The target is FlgN, a flagellar biosynthesis protein from Craterilacuibacter. The site is a mostly helical surface that takes in its N-terminus, its first helix and two later stretches of helix and loop.

Target sequence: MMNAAVLKQLMAGIQADRSAYAELEHLLEAQLGAIVHCDASRLASLAESILQLSATLDGSRCERERLLLEALGVSRLTSIEQVFMRLPADIATRCRAHWEALCSKVQHCQSLNTRNGRLMSEQHGLLTRVMFGDEDVYVSA

The binder is an antibody Fv, which starts as: VH: QVQLQETGGGLVQPGASMKLSCKASGFSVSTFGIYWVRQRPGQGLEWVAWISGYSGNADYNDKVKGRATITRDTSSNTAYLQMSSLTSEDTAVYYCARNNFEEEYWGQGTTVTVSS VL: DIVLTQTPLTLPVSPGQRATISCRASQSDGPFNIVGYQWYQQKPGQPPKLLVYWTDKLASGVPARFSGSGSGTDFTLTIHPVEPEDFATYFCQQDDEDDITFGGGTKLEIK

Predicted structure:
């Protein structure tokens, strides 16, 4: 009876999350710049912003899961596809397109975060070698 | 087995208030939303209100907005519809229902008669 | 306001024949352009029963002799073959993103 209203809530949440992940992309690219320039103050402020946005995105994910459980009448969800396959073909196509765009943004942010983490680790390891040499050599002695 | 049972109907004077109950069994009102739909004598169906299972958020038909309140009590597994300033246009059989996309369950209805 | 217009108001048929009930809906204008269309059966003294959701999907436990179809804002419910237990009143229903509206009903009667 209220089927379109539930989908409206789901789609609005997905759209909001797409926008939030686009903002996270920008923060992660700014983080790369701060890493390259060794800007510790900017790194600290970006870390706080990234953490705050990540907490917001986790809350949005939890809300989406509650809507899906209510819509399907189940106690646990294995895939959002369970919702899409119950929809008319044209509506399912539109919903899947939005969902896939969100997933693409999430995957891209994951890649950026991994790259930035590796660069920070590599930069730290290089500086340690320049100033003190190979840590294993000095520690084992 | 899923069942819904409405109570609280009867004869009410114009301008008075009413409170209808929807007792649910076989599912939790904290998991599934509850709808109220009414049917005037010899007329079609009209949606009245809805309350979400998880969020507890409510929505109302514009015709009753401002004088209707839908609530739930998870400990008694019961949803409630409270309406004030009743008129003869509120005379109807009131049904509560639960749905998820492919399934709907309805109560048997409770009759409210508003007359002077 | 959204209006659902059902035709005919009364449909006499004999058991074994085909019954076709039509519903015309107002255009919906939600931000996601999502609209649901349902069909309900109601017998005297009983609550409504969902038959079809999302235009053409049969609800759980509904016999295959019921089918829904539609395009744009024009929808039909078809019963073939009509069985004695199918004589009842049928309602279409539109569920847009913000509102729920029912049609006026069609009484399926024995001919």
């Amino acid at each position: 009876m209220m089927n379109a209203a539930v989908l409206k809530q789901l789609m609005a949440g997905i759209q909001a999350d797409r926008s939030a992940y686009a903002e996270l992309e920008h923060l992660l690219e700014a983080q790369l710049g701060a890493i390259v320039h060794c800007d510790a103050s900017r790194l600290a402020s970006l870390a706080e912003s990234i953490l705050q946005l990540s907490a917001t995105l986790d809350g949005s994910r939890c809300e989406r899961e509650r809507l899906l459980l209510e819509a399907l009448g189940v106690s646990r969800l294995t895939s959002i596809e369970q919702v899409f396959m119950r929809l008319p073909a044209d509506i399912a196509t539109r919903c899947r397109a939005h969902w896939e765009a969100l997933c693409s943004k999430v995957q891209h942010c994951q890649s950026l975060n991994t790259r930035n983490g590796r660069l920070m680790s590599e930069q730290h390891g290089l500086l340690t070698r320049v100033m003190f040499g190979d840590e294993d050599v000095y520690v084992s002695a | 087995q899923v069942q819904l049972q409405e109570t609280g109907g009867g004869l009410v004077q114009p301008g008075a208030s009413m409170k209808l109950s929807c007792k649910a069994s076989g599912f939790s009102v904290s998991t599934f939303g509850i709808y109220w739909v009414r049917q005037r004598p010899g007329q079609g169906l009209e949606w009245v209100a809805w309350i979400s299972g998880y969020s507890g958020n409510a929505d109302y038909n514009d015709k009753v907005k401002g004088r209707a309140t839908i609530t739930r009590d998870t400990s008694s597994n019961t949803a409630y519809l409270q309406m004030s300033s009743l008129t003869s246009e509120d005379t109807a059989v009131y049904y509560c229902a639960r749905n998820n996309f492919e399934e709907e369950y309805w109560g048997q209805g409770t009759t409210v008669t508003v007359s002077s | 306001d959204i209006v659902l217009t059902q035709t005919p108001l009364t449909l006499p048929v004999s058991p074994g024949q085909r019954a076709t009930i039509s519903c015309r809906a107002s255009q919906s204008d939600g931000p996601f352009n999502i609209v649901g269309y349902q069909w309900y059966q109601q017998k005297p003294g009983q609550p409504p029963k969902l038959l079809v959701y999302w235009t053409d999907k049969l609800a759980s436990g509904v016999p295959a002799r019921f089918s829904g179809s539609g395009s744009g804002t024009d929808f039909t419910l078809t019963i073939h073959p009509v069985e004695p237990e199918d004589f009842a009143t049928y309602f279409c229903q539109q569920d847009d993103e913000d509102d729920i509206t029912f049609g006026g009903g069609t009484k399926l009667e024995i001919k």

All structures and effects here come from a model that predicts structure, and no binding has been measured. Binder residues carry VH or VL and are numbered sequentially along each chain; residues with no prefix belong to the target. Each variant is built on the best design so far, the incumbent, and compared with it.

What does VH Gly53→Lys + VL Ile34→Val do? The glycine's backbone hydrogen-bonds to Glu70, and the isoleucine rests against Ala4 and Leu7. The predicted effect is strongly negative. The variant cannot be placed reliably on the target, so its contacts are unknown. Lysine may crowd the close approach to Glu70, though the shorter valine could also contribute.

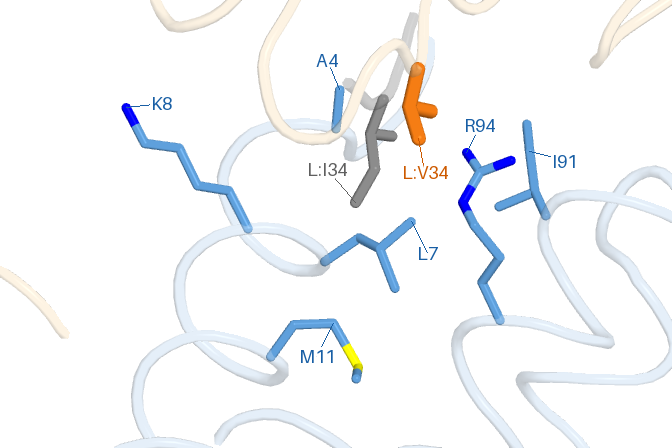
VL Ile34→Val near Ala4 and Leu7, with the old side chain in gray, the new one in orange and target residues in blue. Throughout, dashed lines are the polar contacts of just the one model drawn; the discussion ignores those that don't recur across predictions.

How does VH Asn100→Tyr + VL Asn33→Ile fare? VH Asn100 lies against Leu72 and Gly73 and bonds to the Leu72 backbone, while the backbone of VL Asn33 bonds to Arg94. Here the predicted effect is negative. Tyrosine only grazes Ala71 and Val74, and isoleucine finds no lasting partner. The ring may be too large to settle where the target's helix ends.

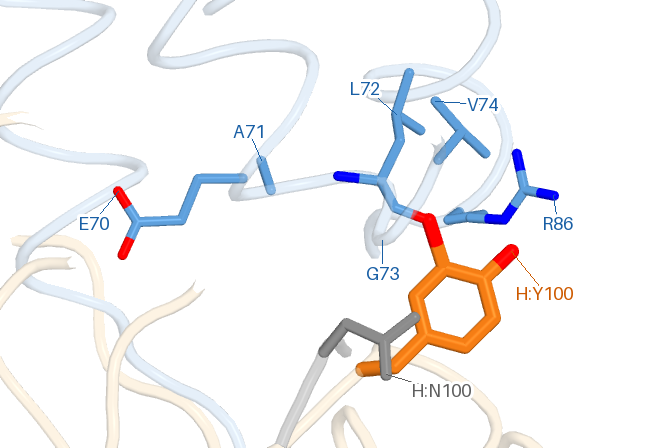
VH Asn100→Tyr beside Ala71, Leu72, Gly73 and Val74.

What follows from VH Trp50→Tyr + VH Ser52→Asp? The tryptophan sits against Met2, and the serine just reaches Glu70. The pair has a strongly negative predicted effect and yields no dependable model of the complex. Repulsion between the new aspartate and Glu70 is a plausible cause, although the swaps are not tested apart.

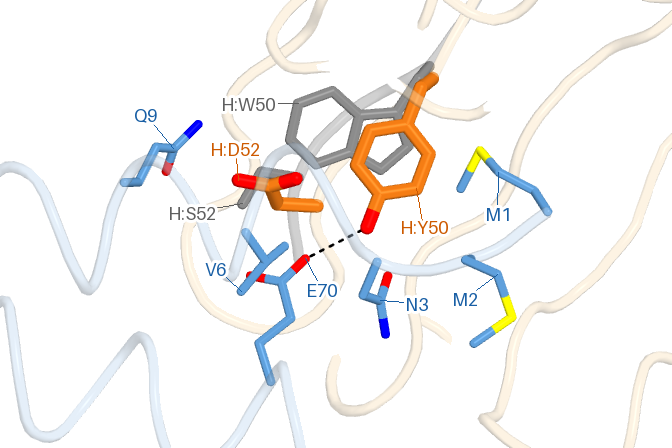
VH Trp50→Tyr + VH Ser52→Asp with Met2, Gln9 and Glu70.

What about VL Asn33→Asp + VL Asp96→Lys? The asparagine makes the backbone bond to Arg94, and VL Asp96 brushes Ala4 and Ala5. The predicted effect is negative. The new aspartate scarcely meets Arg94, whose backbone partner becomes VL Pro31, and the lysine holds no contact. VH Trp50 also leaves Met2 and VH Asn100 loses its bond to Leu72, suggesting that these charge changes shift the whole Fv.

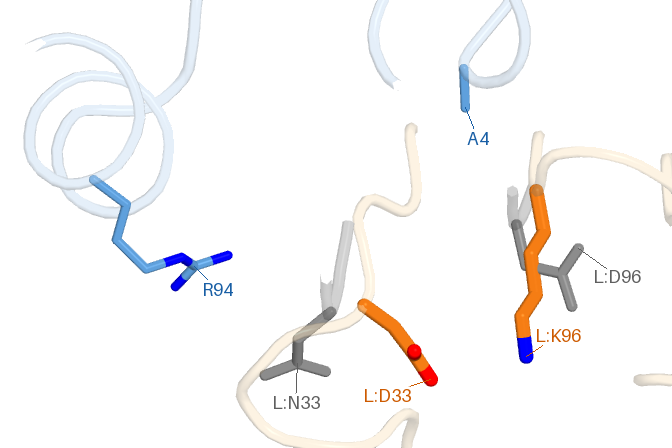
VL Asn33→Asp + VL Asp96→Lys with Ala4 and Arg94.

How does the design respond to VH Gly53→Trp + VH Asn100→Gln? The glycine bonds to Glu70 through its backbone, and the asparagine meets Leu72 and Gly73. The predicted effect is negative by a wide margin, and no trustworthy arrangement emerges. As with lysine earlier, a large side chain at VH 53 may keep the loop away from Glu70.

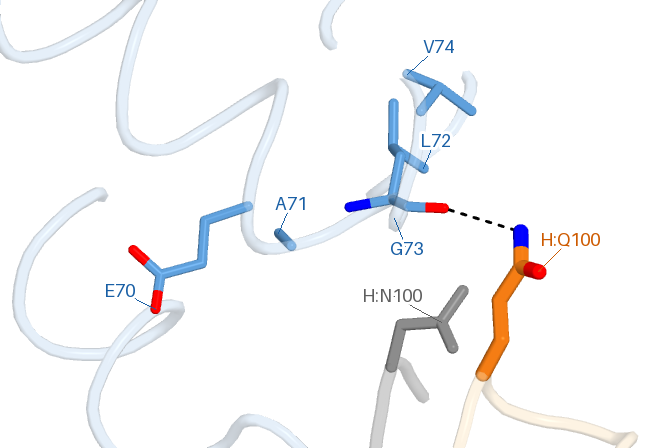
VH Asn100→Gln beside Glu70, Leu72 and Gly73.

What comes of VH Asn100→Thr + VL Ile100→Val? The asparagine contacts Leu72 and Gly73, and the isoleucine touches Met1 and Met2. The predicted effect is positive, and both swaps pass into a new incumbent. Each new residue keeps the same neighbors, though threonine gives up the hydrogen bond to Leu72. VL Gln93 now leans on Met1, while VH Glu104 stops packing there and VH Phe101 leaves Val83. Compact, branched side chains may let the surfaces fit better, but neither swap can be credited alone.

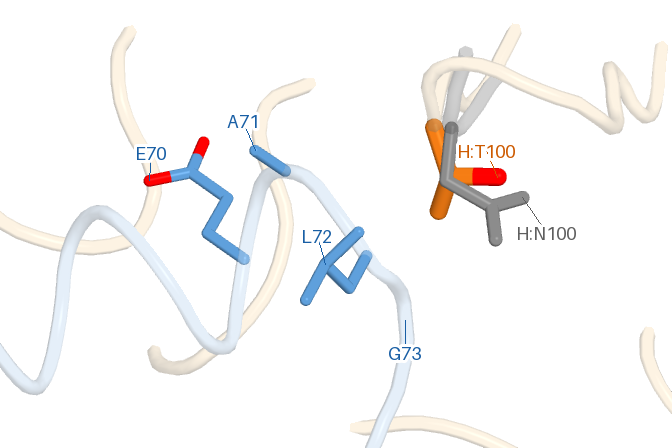
VH Asn100→Thr beside Ala71, Leu72 and Gly73.

What happens with VL Ile34→Lys + VL Asp96→Asn? The isoleucine covers Ala4 and Leu7, and the aspartate lightly touches Ala4 and Ala5. Against the incumbent, the predicted effect is negative. Lysine meets Pro88 instead, asparagine skims Ala4 and Lys8, and VH Phe101 loses Leu87. A charged side chain is probably a poor substitute on the nonpolar patch of the first helix.

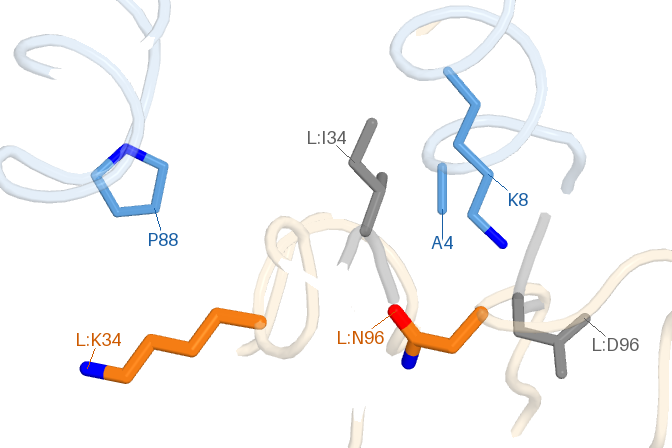
VL Ile34→Lys + VL Asp96→Asn with Ala4, Lys8 and Pro88, the old binder overlaid on the new pose.

Where does VH Trp50→Tyr + VH Glu104→Met lead? In the incumbent, the tryptophan contacts Met2 and Ala5, and the glutamate bonds to the Met1 backbone. The predicted effect is neutral, so the incumbent stays. Methionine makes no stable contact, but tyrosine lies against Met1 and bonds to its backbone and to Glu70, perhaps offsetting the loss. Since tyrosine is tolerated here, VH Ser52→Asp looks the likelier problem in the earlier pairing.

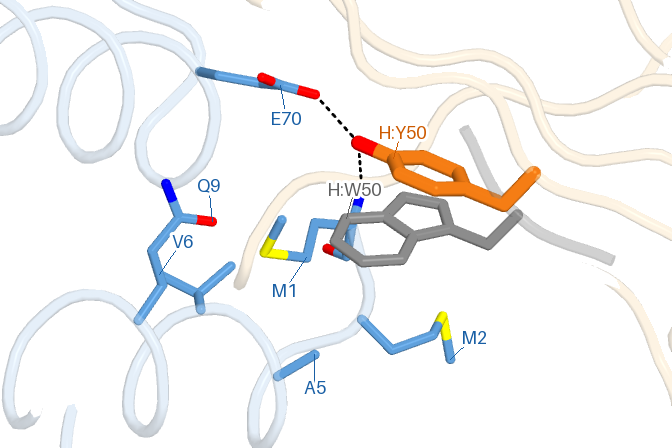
VH Trp50→Tyr among Met1, Met2, Ala5 and Glu70.

What does VH Gly33→His + VH Asn99→Arg change? This glycine also offers its backbone to Glu70, and the asparagine bonds to Asn3 and the Met1 backbone. A strongly negative effect is predicted. Histidine touches Met1 and bonds to Glu70, but arginine makes only glancing contacts, and VH Trp47 loses Met2. Both larger side chains may crowd the space that receives the target's N-terminus.

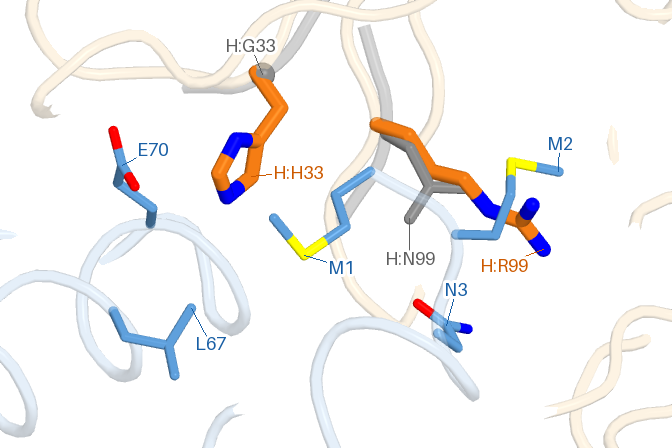
VH Gly33→His + VH Asn99→Arg with Met1, Met2, Asn3 and Glu70.

How does VH Thr31→Gln + VH Tyr54→Trp compare? The threonine is in faint contact with Glu70, and the tyrosine lies across Glu63, Arg66 and Leu67. The predicted effect is negligible, and neither swap is kept. Both new residues repeat the old contacts, which suggests that a bigger ring at VH 54 adds little on this helix.

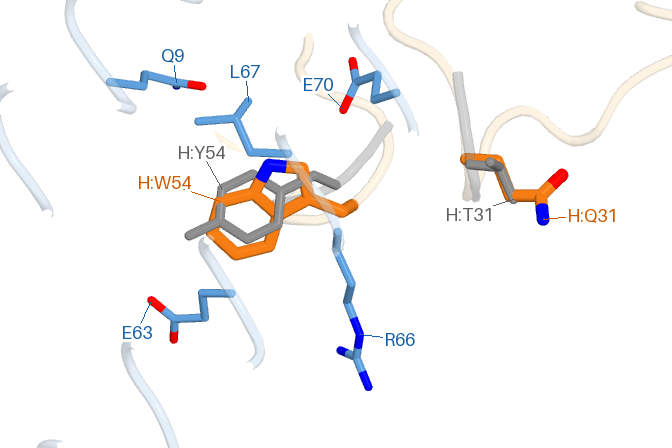
VH Thr31→Gln + VH Tyr54→Trp facing Glu63, Arg66, Leu67 and Glu70.

What is the result of VH Gly53→His + VL Asp96→Ile? The glycine holds Glu70 by its backbone, and the aspartate sits at the fringe of Ala4 and Ala5. The predicted effect is sharply negative, with no reliable placement to inspect. Three replacements of VH Gly53, each with a different companion swap, now share this outcome. The position probably needs glycine's small size or backbone freedom.

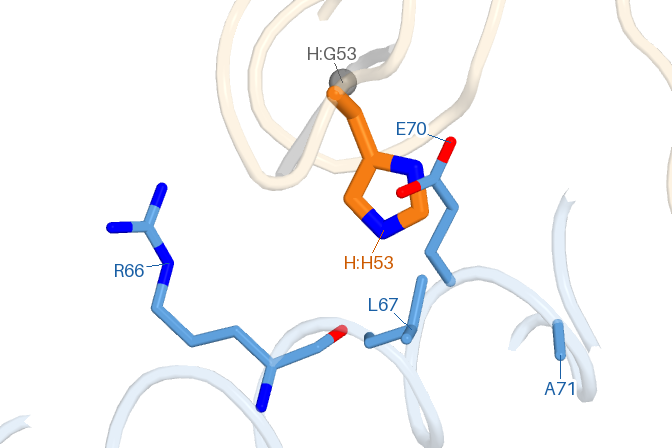
VH Gly53→His near Arg66, Leu67 and Glu70, the variant overlaid on the earlier design's pose.

What about VL Phe32→Leu + VL Asn33→Gln? The phenylalanine spans Lys8, Met11, Ala12 and Gln15, and the asparagine's backbone bonds to Arg94. The predicted effect is about nil, leaving the incumbent in place. Both new residues merely brush the target, and the salt bridge from VL Asp98 to Lys8 goes. New backbone bonds, from VL Pro31 to Arg94 and VH Ser30 to Arg66, may compensate, or the lost contacts may matter less than they appear to.

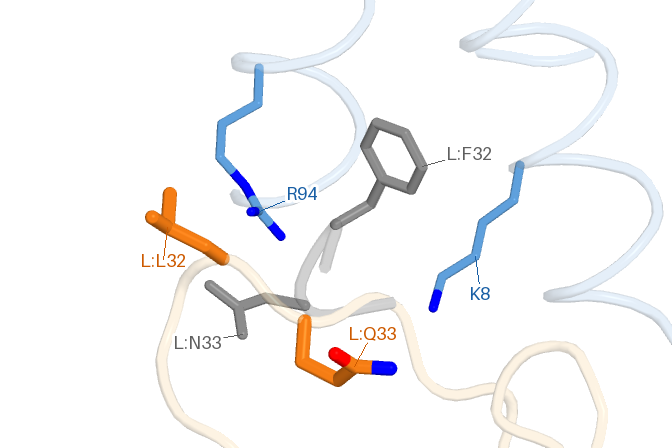
VL Phe32→Leu + VL Asn33→Gln with Lys8 and Arg94, the old binder overlaid on the new pose.

How does VH Tyr35→Phe + VL Asp95→Glu fare? The tyrosine hardly reaches Met2, while the aspartate lies along Met1 to Ala4 and bonds to the backbones of Asn3 and Ala4. With a positive predicted effect, this variant becomes the incumbent. Phenylalanine presses on Met1 and Met2, and glutamate keeps the old bonds while adding one to the Met2 backbone. VH Trp47 gains Met1, although VL Gln93 lets go of it and VH Asn99 loses its bond to Asn3. Removing the hydroxyl probably suits the nonpolar methionines, and a longer acid may better reach the free backbone NH groups at the start of the helix. Either swap, or both, could be responsible.

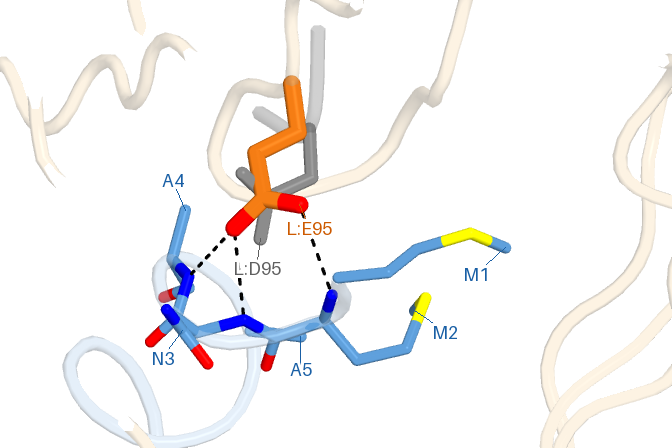
VL Asp95→Glu alongside Met1, Met2, Asn3 and Ala4.

What follows from VH Gly33→Lys + VH Glu104→Tyr? The glycine's backbone bonds to Glu70, and the glutamate bonds to the backbone of Met1. The predicted effect is heavily negative. Both bonds survive and tyrosine adds one to Asn3, so the direct contacts do not explain the drop. Losses nearby, of VH Phe32 on Glu70 and VH Trp47 on Met1, hint that the added bulk disturbs the fit.

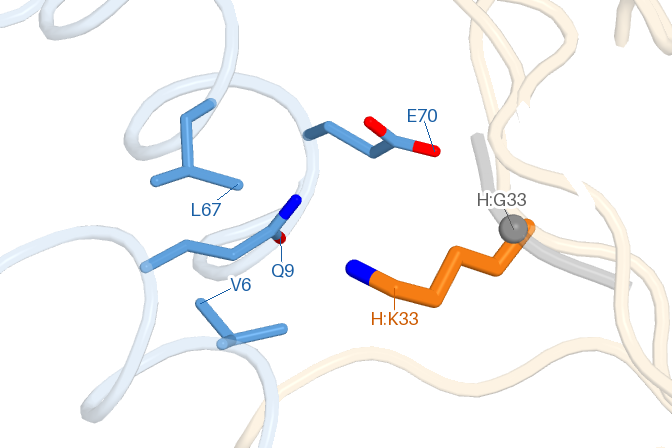
VH Gly33→Lys near Val6, Gln9, Leu67 and Glu70.

What does VH Gly33→Ala + VL Tyr53→Trp do? The glycine makes its backbone bond to Glu70, and the tyrosine, a framework residue, grazes Asn3 and Arg86. The predicted effect comes out negative. Those contacts persist, but VH Trp47 loses Met1 and VH Trp50 loses Val6. The cause is unclear, though every variant replacing VH Gly33 has done worse, so even a methyl group may be awkward there.

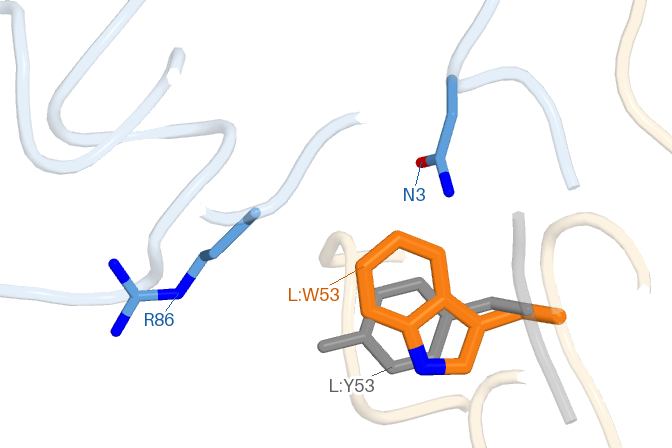
VL Tyr53→Trp with Asn3 and Arg86.

What happens with VH Ser30→Glu + VL Glu95→Tyr? The serine's backbone bonds to Arg66, and VL Glu95 bonds to the backbones of Met2, Asn3 and Ala4. Together the swaps have a negative predicted effect. VH Glu30 keeps no hold on the target. Tyrosine stays at the N-terminus and bonds to Asn3, but the glutamate's backbone bonds are gone, probably because a hydroxyl cannot cap the helix as a carboxylate does.

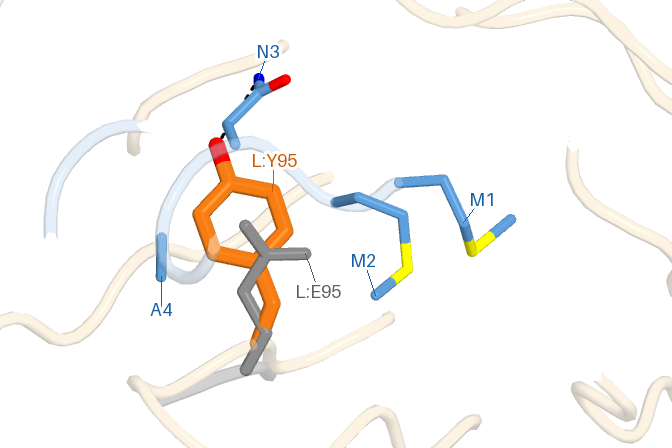
VL Glu95→Tyr alongside Met1, Met2, Asn3 and Ala4.

What comes of VH Tyr54→Gly + VH Asn57→Thr? The tyrosine rests on Glu63 and Leu67 and bonds to Glu70 through its backbone, while the asparagine has no regular partner. The predicted effect is positive, and both swaps are kept. Glycine's backbone bonds to both Arg66 and Glu70, threonine settles against Gln9, and VH Ser52 gains a bond to Glu70. Shedding the ring may let the loop lie closer to the helix, though the threonine's share cannot be separated.

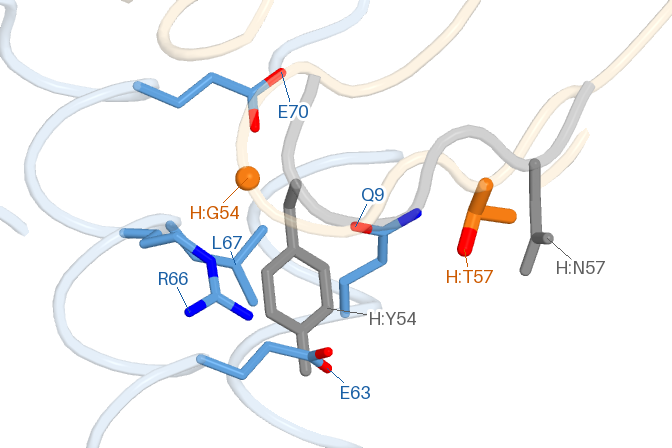
VH Tyr54→Gly + VH Asn57→Thr with Gln9, Glu63, Arg66 and Glu70.

This variant is the best design overall, predicted to be far better than the start, with a confidently modelled interface. It carries VH Tyr35→Phe + VH Tyr54→Gly + VH Asn57→Thr + VH Asn100→Thr + VL Asp95→Glu + VL Ile100→Val.

Its sequence is: VH: QVQLQETGGGLVQPGASMKLSCKASGFSVSTFGIFWVRQRPGQGLEWVAWISGGSGTADYNDKVKGRATITRDTSSNTAYLQMSSLTSEDTAVYYCARNTFEEEYWGQGTTVTVSS VL: DIVLTQTPLTLPVSPGQRATISCRASQSDGPFNIVGYQWYQQKPGQPPKLLVYWTDKLASGVPARFSGSGSGTDFTLTIHPVEPEDFATYFCQQEDEDDVTFGGGTKLEIK

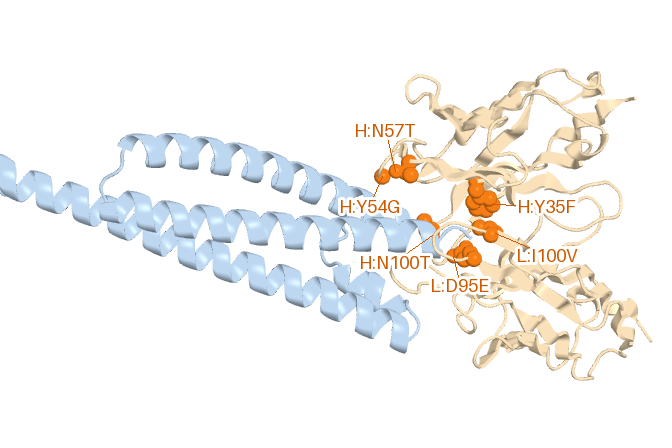
The whole final complex, with the target in pale blue, the binder in pale orange and side chains that differ from the start as orange spheres.

Against this target, the predictions favor a nonpolar pocket for Met1 and Met2, lined by VH Phe35, VH Val37, VH Trp47, VH Trp50, VL Val100 and VL Phe102. The backbone of the N-terminus takes polar partners, notably a carboxylate at VL 95, supported by VH Asn99 and VH Glu104. Around Glu70 they favor small residues and backbone hydrogen bonds: glycine at VH 33, VH 53 and VH 54, with serine at VH 52. Compact threonines fit at VH 57, against Gln9, and at VH 100, against Leu72.

Beyond these, the favored design keeps hydrophobic VL Ile34 on Ala4 and Leu7. It also keeps the rings of VH Phe101 and VL Trp54 near Leu87 and the salt bridge from VH Glu102 to Arg86, though no swap tests those three. The predictions argue against any side chain at VH 33 or VH 53 and, more tentatively, against bulk at VH 99 or VH 100, an acid at VH 52, lysine at VL 34 and an aromatic ring in place of the acid at VL 95.